Scientist: The target is a GAF domain-containing protein: MHAQVMAEEIMAAHPELLSITFHGVPPGLDNVYTMFAGSYLDRIGNPDDPDDIDVITKGITIVDPRWHRTKDSVKKFVMMLPLRDAQGENVGLLVIAYKLPSPVAKSEVEFFAVSSALRDQIAKRIASYADLFKPAAQFKAEK

The starting minibinder is: PTREERLRAFAERVVSRMERQSEDPMGLILDMLPLEVPEEEQNLAFRLVVEVRAERRRAARAAAQ

Structure prediction before any mutation:
């Protein structure tokens, strides 16, 4: 799928990322909110959590600085953003997680800004939601 | 066979193939979903694929202990 190739390219181009995942209802299904692409191959197809569905259906952004979680042994910063297409329409959920410690310390506001910019760059490559599910075409034409 | 039995047999086939060809799991699931059945049955088939995968992972983990 085009979305899976895109996720792999983003991870290769952004070594600061711990993960990137794409979520929504696959074309032809109904109310099946799922991770349909991303860097966690073993989780693709898993049902989304209520917070994931809120981003998709309400178009909100969730900032999850997991360094505040008292039970987590692995520190990371998580952004849950509306996935957008090239027309700026919300089409799903994009989840971006950052490795910590980072080489450069960032505030929550700075993480929000860089994540929004990456989401907007990704949006330019999405002609439509359905396009994300097309068979992987020759990606060299995307350079 | 009942609908449940057919859907489970389908899900078993999909998960077996995913275990051999895992670089694009969603593409594989969507390619194998039956298009000629109602949307409700496609939804059930999809969810059952995910459940069968989870069951096999739990069984594999238990066997490794």
């Amino acid at each position: 799928m085009h979305a899976q190739v895109m996720a792999e390219e983003i991870m290769a181009a952004h070594p600061e990322l711990l993960s990137i995942t794409f979520h929504g209802v696959p074309p032809g299904l109904d109310n099946v909110y799922t991770m349909f692409a991303g860097s966690y191959l073993d989780r693709i197809g898993n049902p989304d959590d209520p917070d994931d569905i809120d981003v998709i259906t309400k178009g909100i952004t969730i900032v999850d600085p997991r360094w505040h979680r008292t039970k987590d042994s692995v520190k990371k910063f998580v952004m849950m953003l509306p996935l957008r297409d090239a027309q700026g329409e919300n089409v799903g959920l994009l989840v971006i997680a950052y490795k910590l410690p980072s080489p450069v310390a960032k505030s929550e506001v700075e993480f929000f800004a860089v994540s929004s910019a990456l989401r907007d760059q990704i949006a330019k490559r999405i002609a439509s939601y359905a396009d994300l599910f097309k068979p992987a075409a020759q990606f060299k034409a995307e350079k | 066979p009942t609908r449940e039995e057919r859907l489970r047999a389908f899900a078993e086939r999909v998960v077996s193939r995913m275990e051999r060809q895992s670089e694009d799991p969603m593409g594989l699931i969507l390619d194998m979903l039956p298009l000629e059945v109602p949307e409700e049955e496609q939804n059930l088939a999809f969810r059952l694929v995910v459940e069968v995968r989870a069951e096999r992972r739990r069984a594999a983990r238990a066997a490794a202990q």

Every structure and binding effect we discuss is predicted by computation, not measured.

What does the binder swap Glu23Arg do in the first trial?

Colleague: It ranks far lower than the start, which remains the baseline. Glu23, in a binder loop, only grazes the target's Gln4, Glu8 and Leu41. With arginine, the binder cannot be placed reliably, so there are no new contacts to explain the drop.

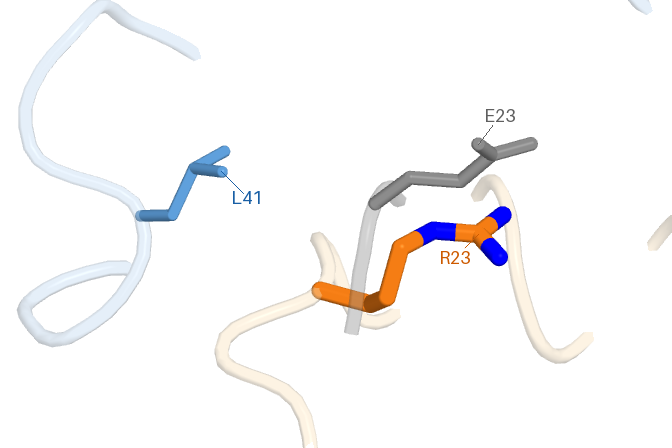
Glu23Arg near target Leu41, with the old side chain gray, the new one orange and target residues blue. Each close-up shows one of several predicted models, with close polar atoms joined by dashes; some don't hold up in repeat predictions, and the text doesn't count them.

Scientist: And Phe46Asn, in helix 3?

Colleague: That is expected to be a much weaker binder. Phe46 rests against the target's Leu29, Val32 and Thr34, while asparagine yields no dependable bound structure. A small polar side chain probably cannot cover this largely nonpolar patch.

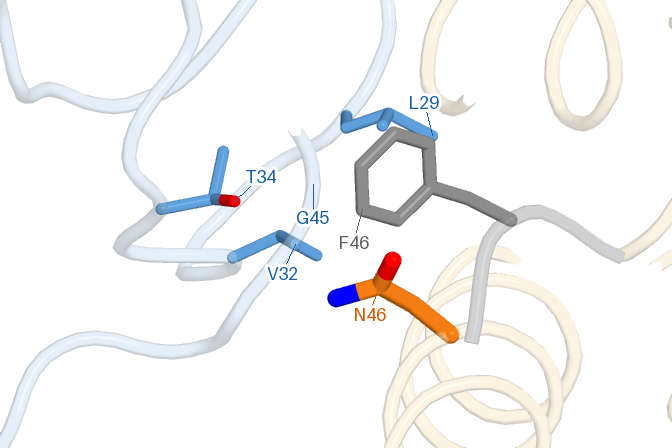
Phe46Asn beside target Leu29, Val32, Thr34 and Gly45.

Scientist: What about Asn43Glu, on the same helix?

Colleague: It ranks higher and becomes the baseline. Asparagine touches the target's Leu29, Asp30 and Val32, and hydrogen-bonds to Asp30's backbone. Glutamate keeps that bond and the Leu29 contact, adding bonds to target Asn31's backbone and side chain. Its longer reach may suit this loop. Binder Leu33 also gains contact with Leu29.

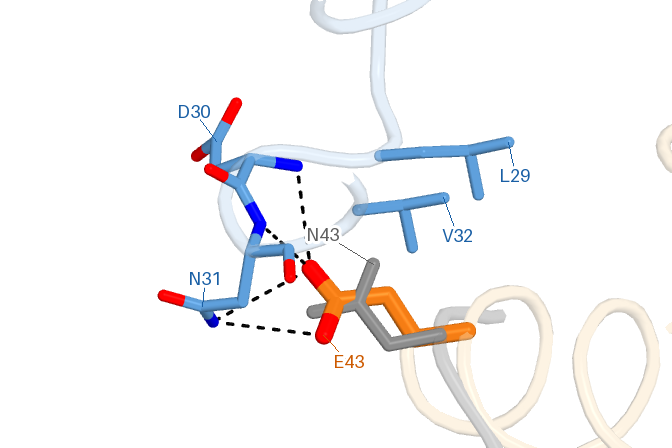
Asn43Glu beside target Leu29, Asp30, Asn31 and Val32.

Scientist: How does Glu43Leu compare?

Colleague: Predicted affinity is lower. Leucine still meets target Leu29, but its side chain cannot make glutamate's hydrogen bonds, which plausibly matters in this baseline. Binder Arg47 also loses its bond to target Asn31's backbone.

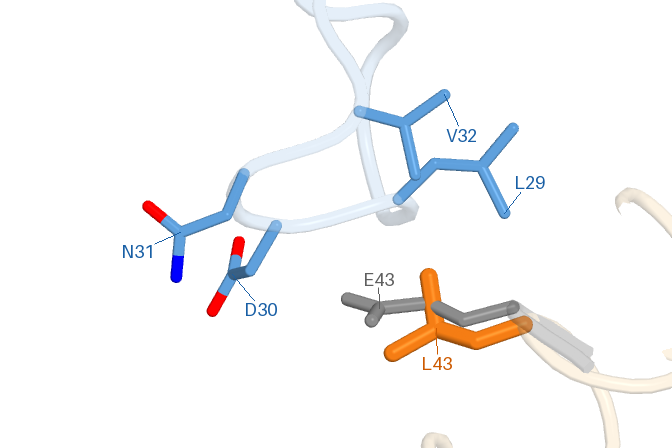
Glu43Leu beside the target loop from Leu29 to Val32.

Scientist: And Glu43Ser + Arg53Lys, both in helix 3?

Colleague: The ranking is about level, so the baseline stays. Serine retains only the bond to target Asp30's backbone. Lysine keeps arginine's bond to target Asn46 and exchanges the backbone of Ile44 for that of Asp42. Both remain hydrogen-bonding partners, which may suffice, though their separate effects are unknown.

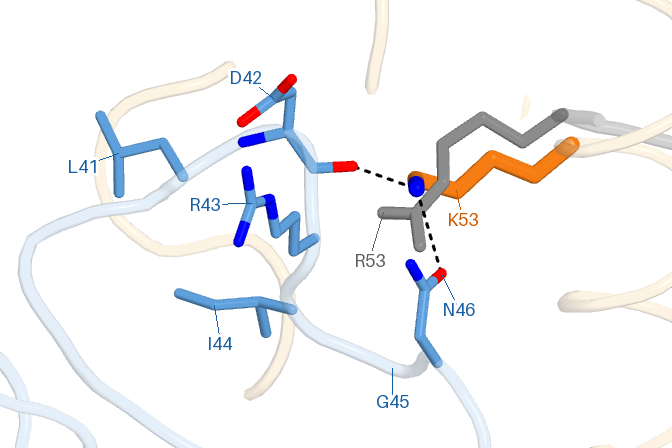
Arg53Lys near target Asp42, Ile44 and Asn46.

Scientist: What happens with Arg53Ile?

Colleague: It underperforms badly in silico. Arginine's bonds to target Ile44 and Asn46 disappear, and isoleucine hardly reaches Ile44. This site seems to need a long hydrogen-bond donor.

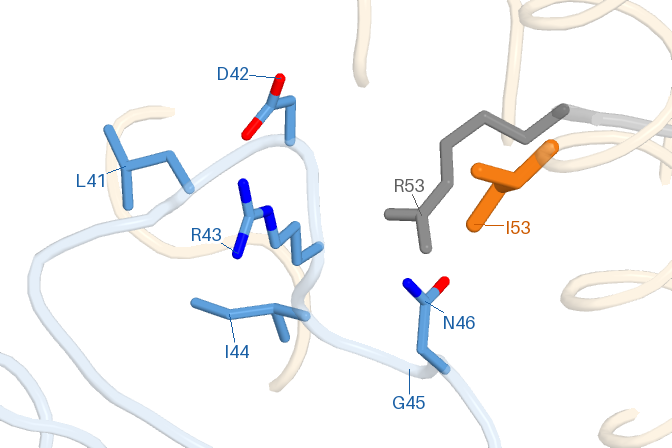
Arg53Ile beside the target stretch from Leu41 to Asn46.

Scientist: And Glu43Asp + Arg53Ile?

Colleague: The pair ranks worse than the baseline. Aspartate bonds to target Asp30's backbone but loses Asn31 and sits near Asp30's like charge. Isoleucine touches target Gly45 without replacing arginine's bonds. The drop is smaller than with Arg53Ile alone, perhaps because helix 3 finds new contacts with target Pro26 and Val32.

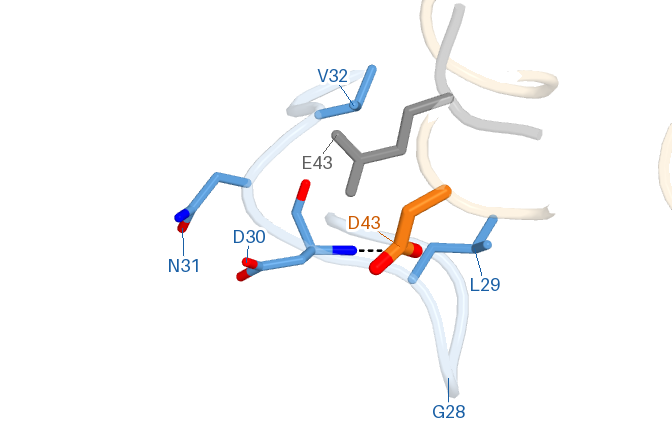
Glu43Asp near target Leu29, Asp30 and Asn31.

Scientist: How does Leu33Phe fare, in helix 2?

Colleague: Its predicted affinity is much lower. Either side chain contacts target Leu29, but with phenylalanine, binder Glu43 loses Leu29 and its bonds to the target backbone at Asp30 and Asn31. The bulkier ring may disturb the fit against that loop.

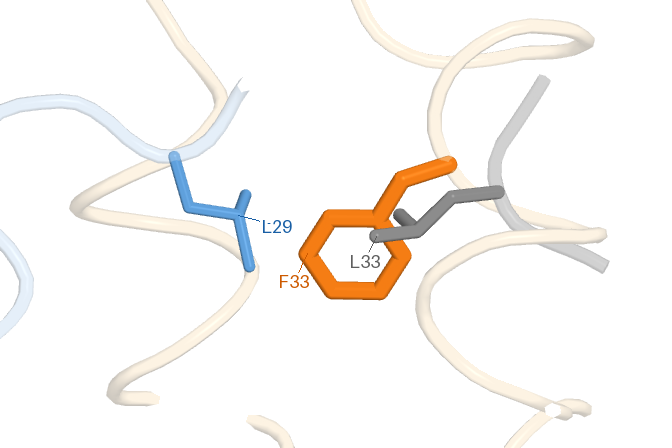
Leu33Phe beside target Leu29.

Scientist: What about Ser22Pro, in the loop after helix 1?

Colleague: It outperforms the baseline in silico and is carried forward. Serine and proline both just brush target Leu41, so contacts don't explain the gain. Proline restricts the backbone and might steady the loop.

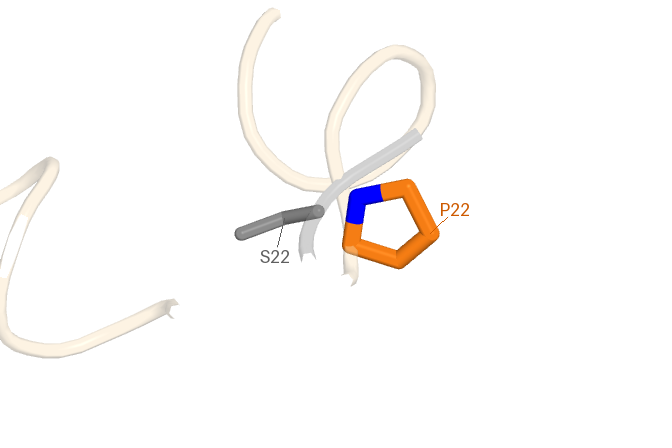
Ser22Pro, with no target residue close enough to draw.

Scientist: And Glu23Arg + Pro34Ala on that design?

Colleague: Together they rank better, and both join the baseline. Where glutamate only skims the target, Arg23 forms a salt bridge with its Glu8, leans on its Phe139 and makes a backbone hydrogen bond to its Gln4. Binder position 34, in helix 2, has no lasting contact either way, though alanine generally suits helices better. Neither swap can take sole credit. Since Glu23Arg alone is so damaging in the starting design, its effect apparently depends on the surrounding sequence.

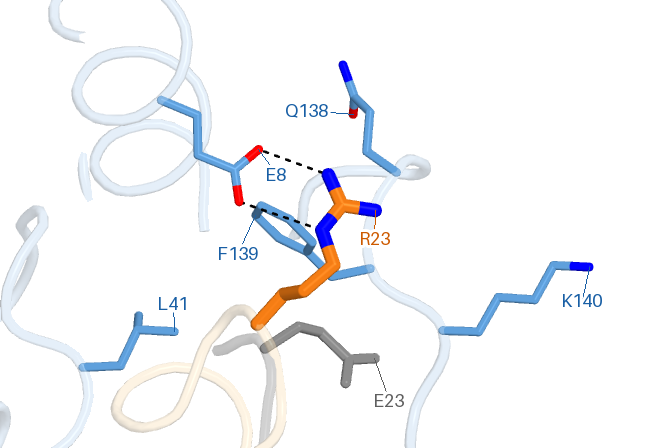
Glu23Arg near target Glu8, Leu41 and Phe139.

Scientist: What does Arg20Ala do, in helix 1?

Colleague: The ranking hardly moves, and the swap is not kept. Neither residue steadily touches the target, which may explain the tolerance.

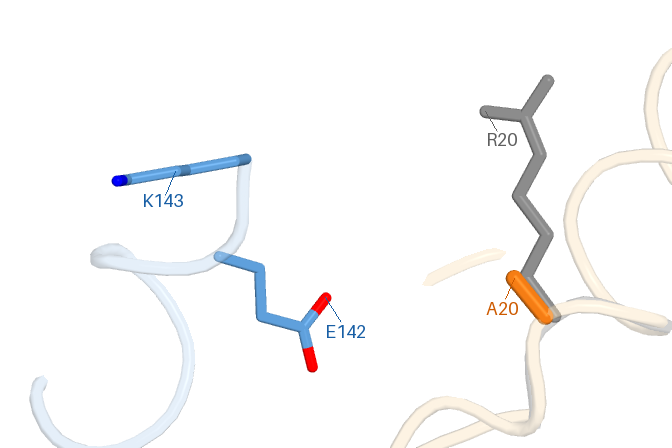
Arg20Ala near target Glu142 and Lys143.

Scientist: And Met18Thr, in the same helix?

Colleague: Predicted affinity is about the same, so methionine stays. Threonine gives up a glancing contact with target Ile44 that seems to contribute little.

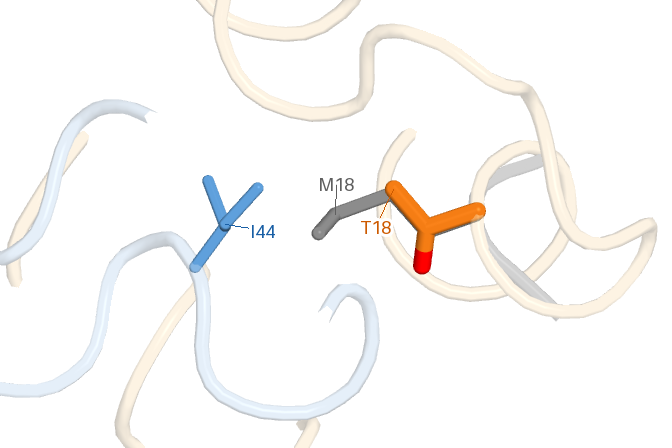
Met18Thr near target Ile44.

Scientist: How does Glu43Leu fare on the present baseline?

Colleague: This time it ranks about equally, and glutamate stays. Here Glu43 lies against target Asn31 and Val32 without its earlier hydrogen bonds, while leucine contacts Leu29. With those bonds already absent, there may be less to lose.

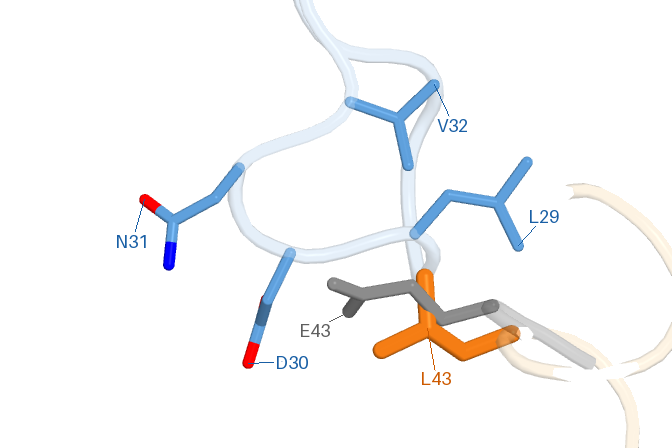
Glu43Leu beside target Leu29, Asp30, Asn31 and Val32.

Scientist: What about Arg23Glu + Arg47Ser?

Colleague: They perform much like the baseline in silico and are not adopted. Position 23 loses its salt bridge to target Glu8, its bond to Gln4 and its contact with Phe139. In helix 3, position 47 loses its bond to target Asn31's backbone. Binder Leu30 regains target Phe133, which might compensate, but neither arginine appears essential here.

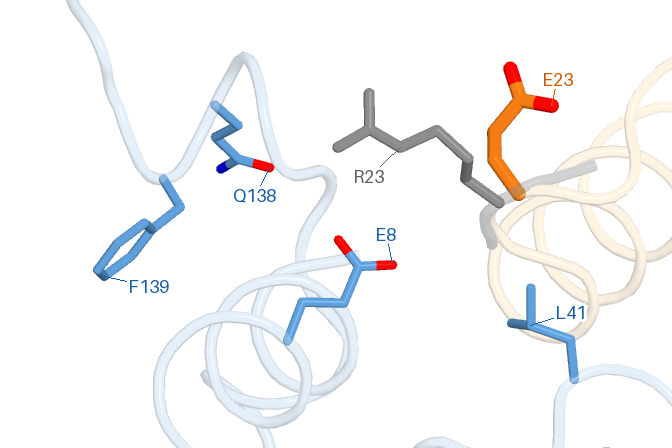
Arg23Glu near target Glu8, Leu41 and Phe139.

Scientist: And Asp24Asn + Phe46Trp?

Colleague: A far weaker binder is expected. In the binder's loop, Asp24 bonds to target Met1's backbone and touches Met1, Gln4 and Phe139, whereas asparagine only grazes Met1. Tryptophan keeps target Val32, reaches Pro47 and bonds to Gly45's backbone, but leaves Leu29 and Thr34. Either swap, or both, could be responsible.

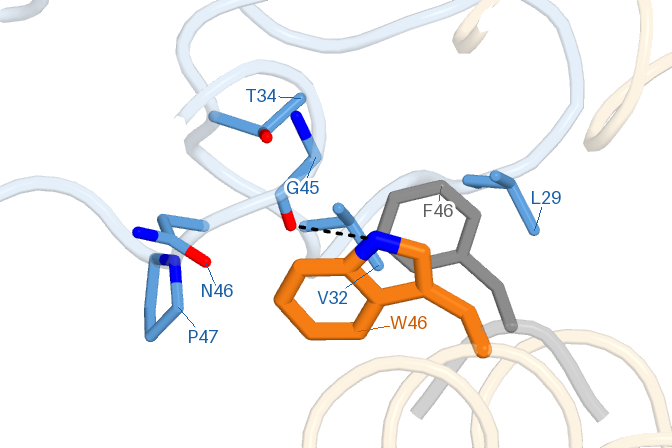
Phe46Trp among target Leu29, Val32, Thr34, Gly45 and Pro47.

Scientist: What does Pro25Phe do, in helix 2?

Colleague: It ranks lower. Proline nestles against target Leu41 and Ile44, while phenylalanine keeps only Ile44. Binder Arg23 and Asp24 also lose their interactions with target Gln4, suggesting that compact proline helps position the adjoining loop.

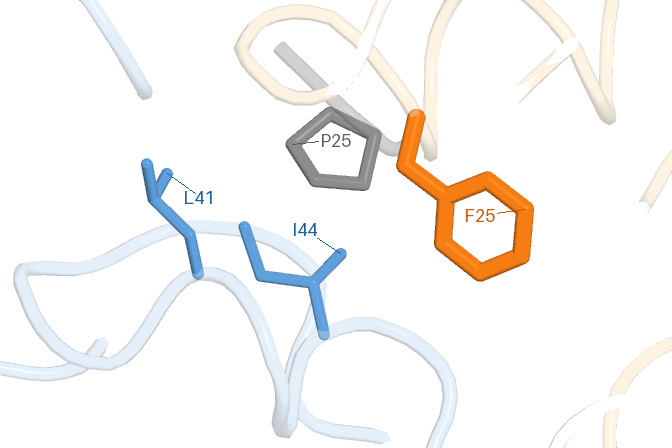
Pro25Phe beside target Leu41 and Ile44.

Scientist: And Val50Gln, in helix 3?

Colleague: Predicted affinity is essentially unchanged, so valine stays. Valine scarcely meets target Gly45 and Pro47. Glutamine bonds to Gly45's backbone and rests on Pro47, but binder Phe46 loses Gly45, possibly offsetting the gain.

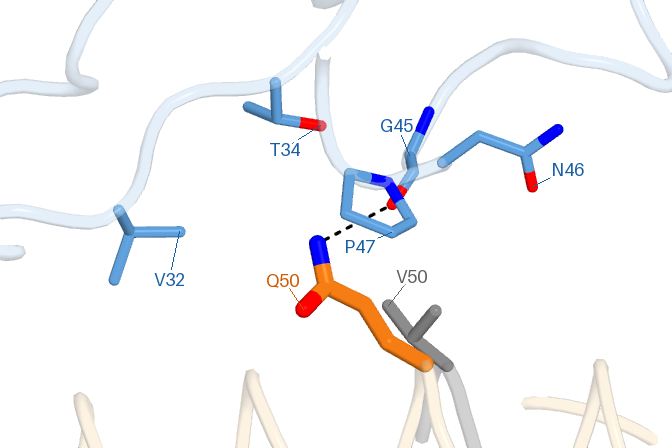
Val50Gln near target Val32, Gly45 and Pro47.

Scientist: Which design is best overall?

Colleague: The one carrying Ser22Pro + Glu23Arg + Pro34Ala + Asn43Glu, which ranks far higher than the start and has a confidently predicted interface: PTREERLRAFAERVVSRMERQPRDPMGLILDMLALEVPEEEQELAFRLVVEVRAERRRAARAAAQ

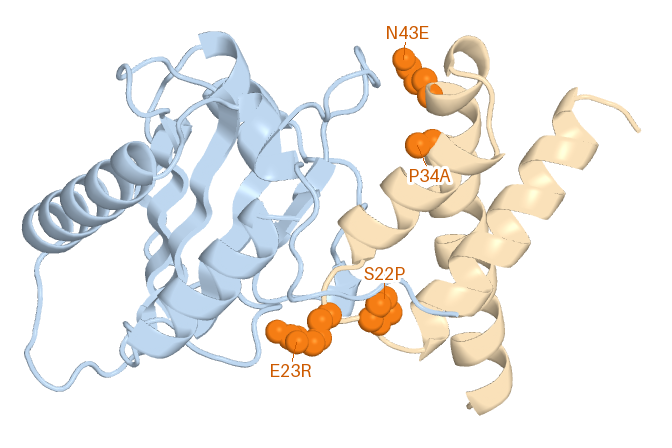
The final complex, with the target pale blue, the binder pale orange and side chains that differ from the start as orange spheres.

Scientist: What does this target want from a binder?

Colleague: In helix 3, the predictions favor phenylalanine at 46 over the target's Leu29, Val32 and Thr34, and a long hydrogen-bond donor at 53 reaching its Asn46 and nearby backbone. Glutamate is preferred to asparagine at 43, though its advantage over leucine depends on context.

Around the binder's first loop, they favor prolines at 22 and 25, the latter against target Leu41 and Ile44. Arg23 facing target Glu8 is favored together with Ala34 once Pro22 is present, although the salt bridge appears dispensable. Binder Asp24 meets target Met1, Met26 covers target Met1, Phe36 and Ile44, and Arg57 bonds to target Asp42's backbone, but no trial isolates their contributions.

The predictions disfavor asparagine at 46, isoleucine at 53, bulky phenylalanine at 25 or 33, Asp24Asn + Phe46Trp together, and Glu23Arg alone in the starting sequence.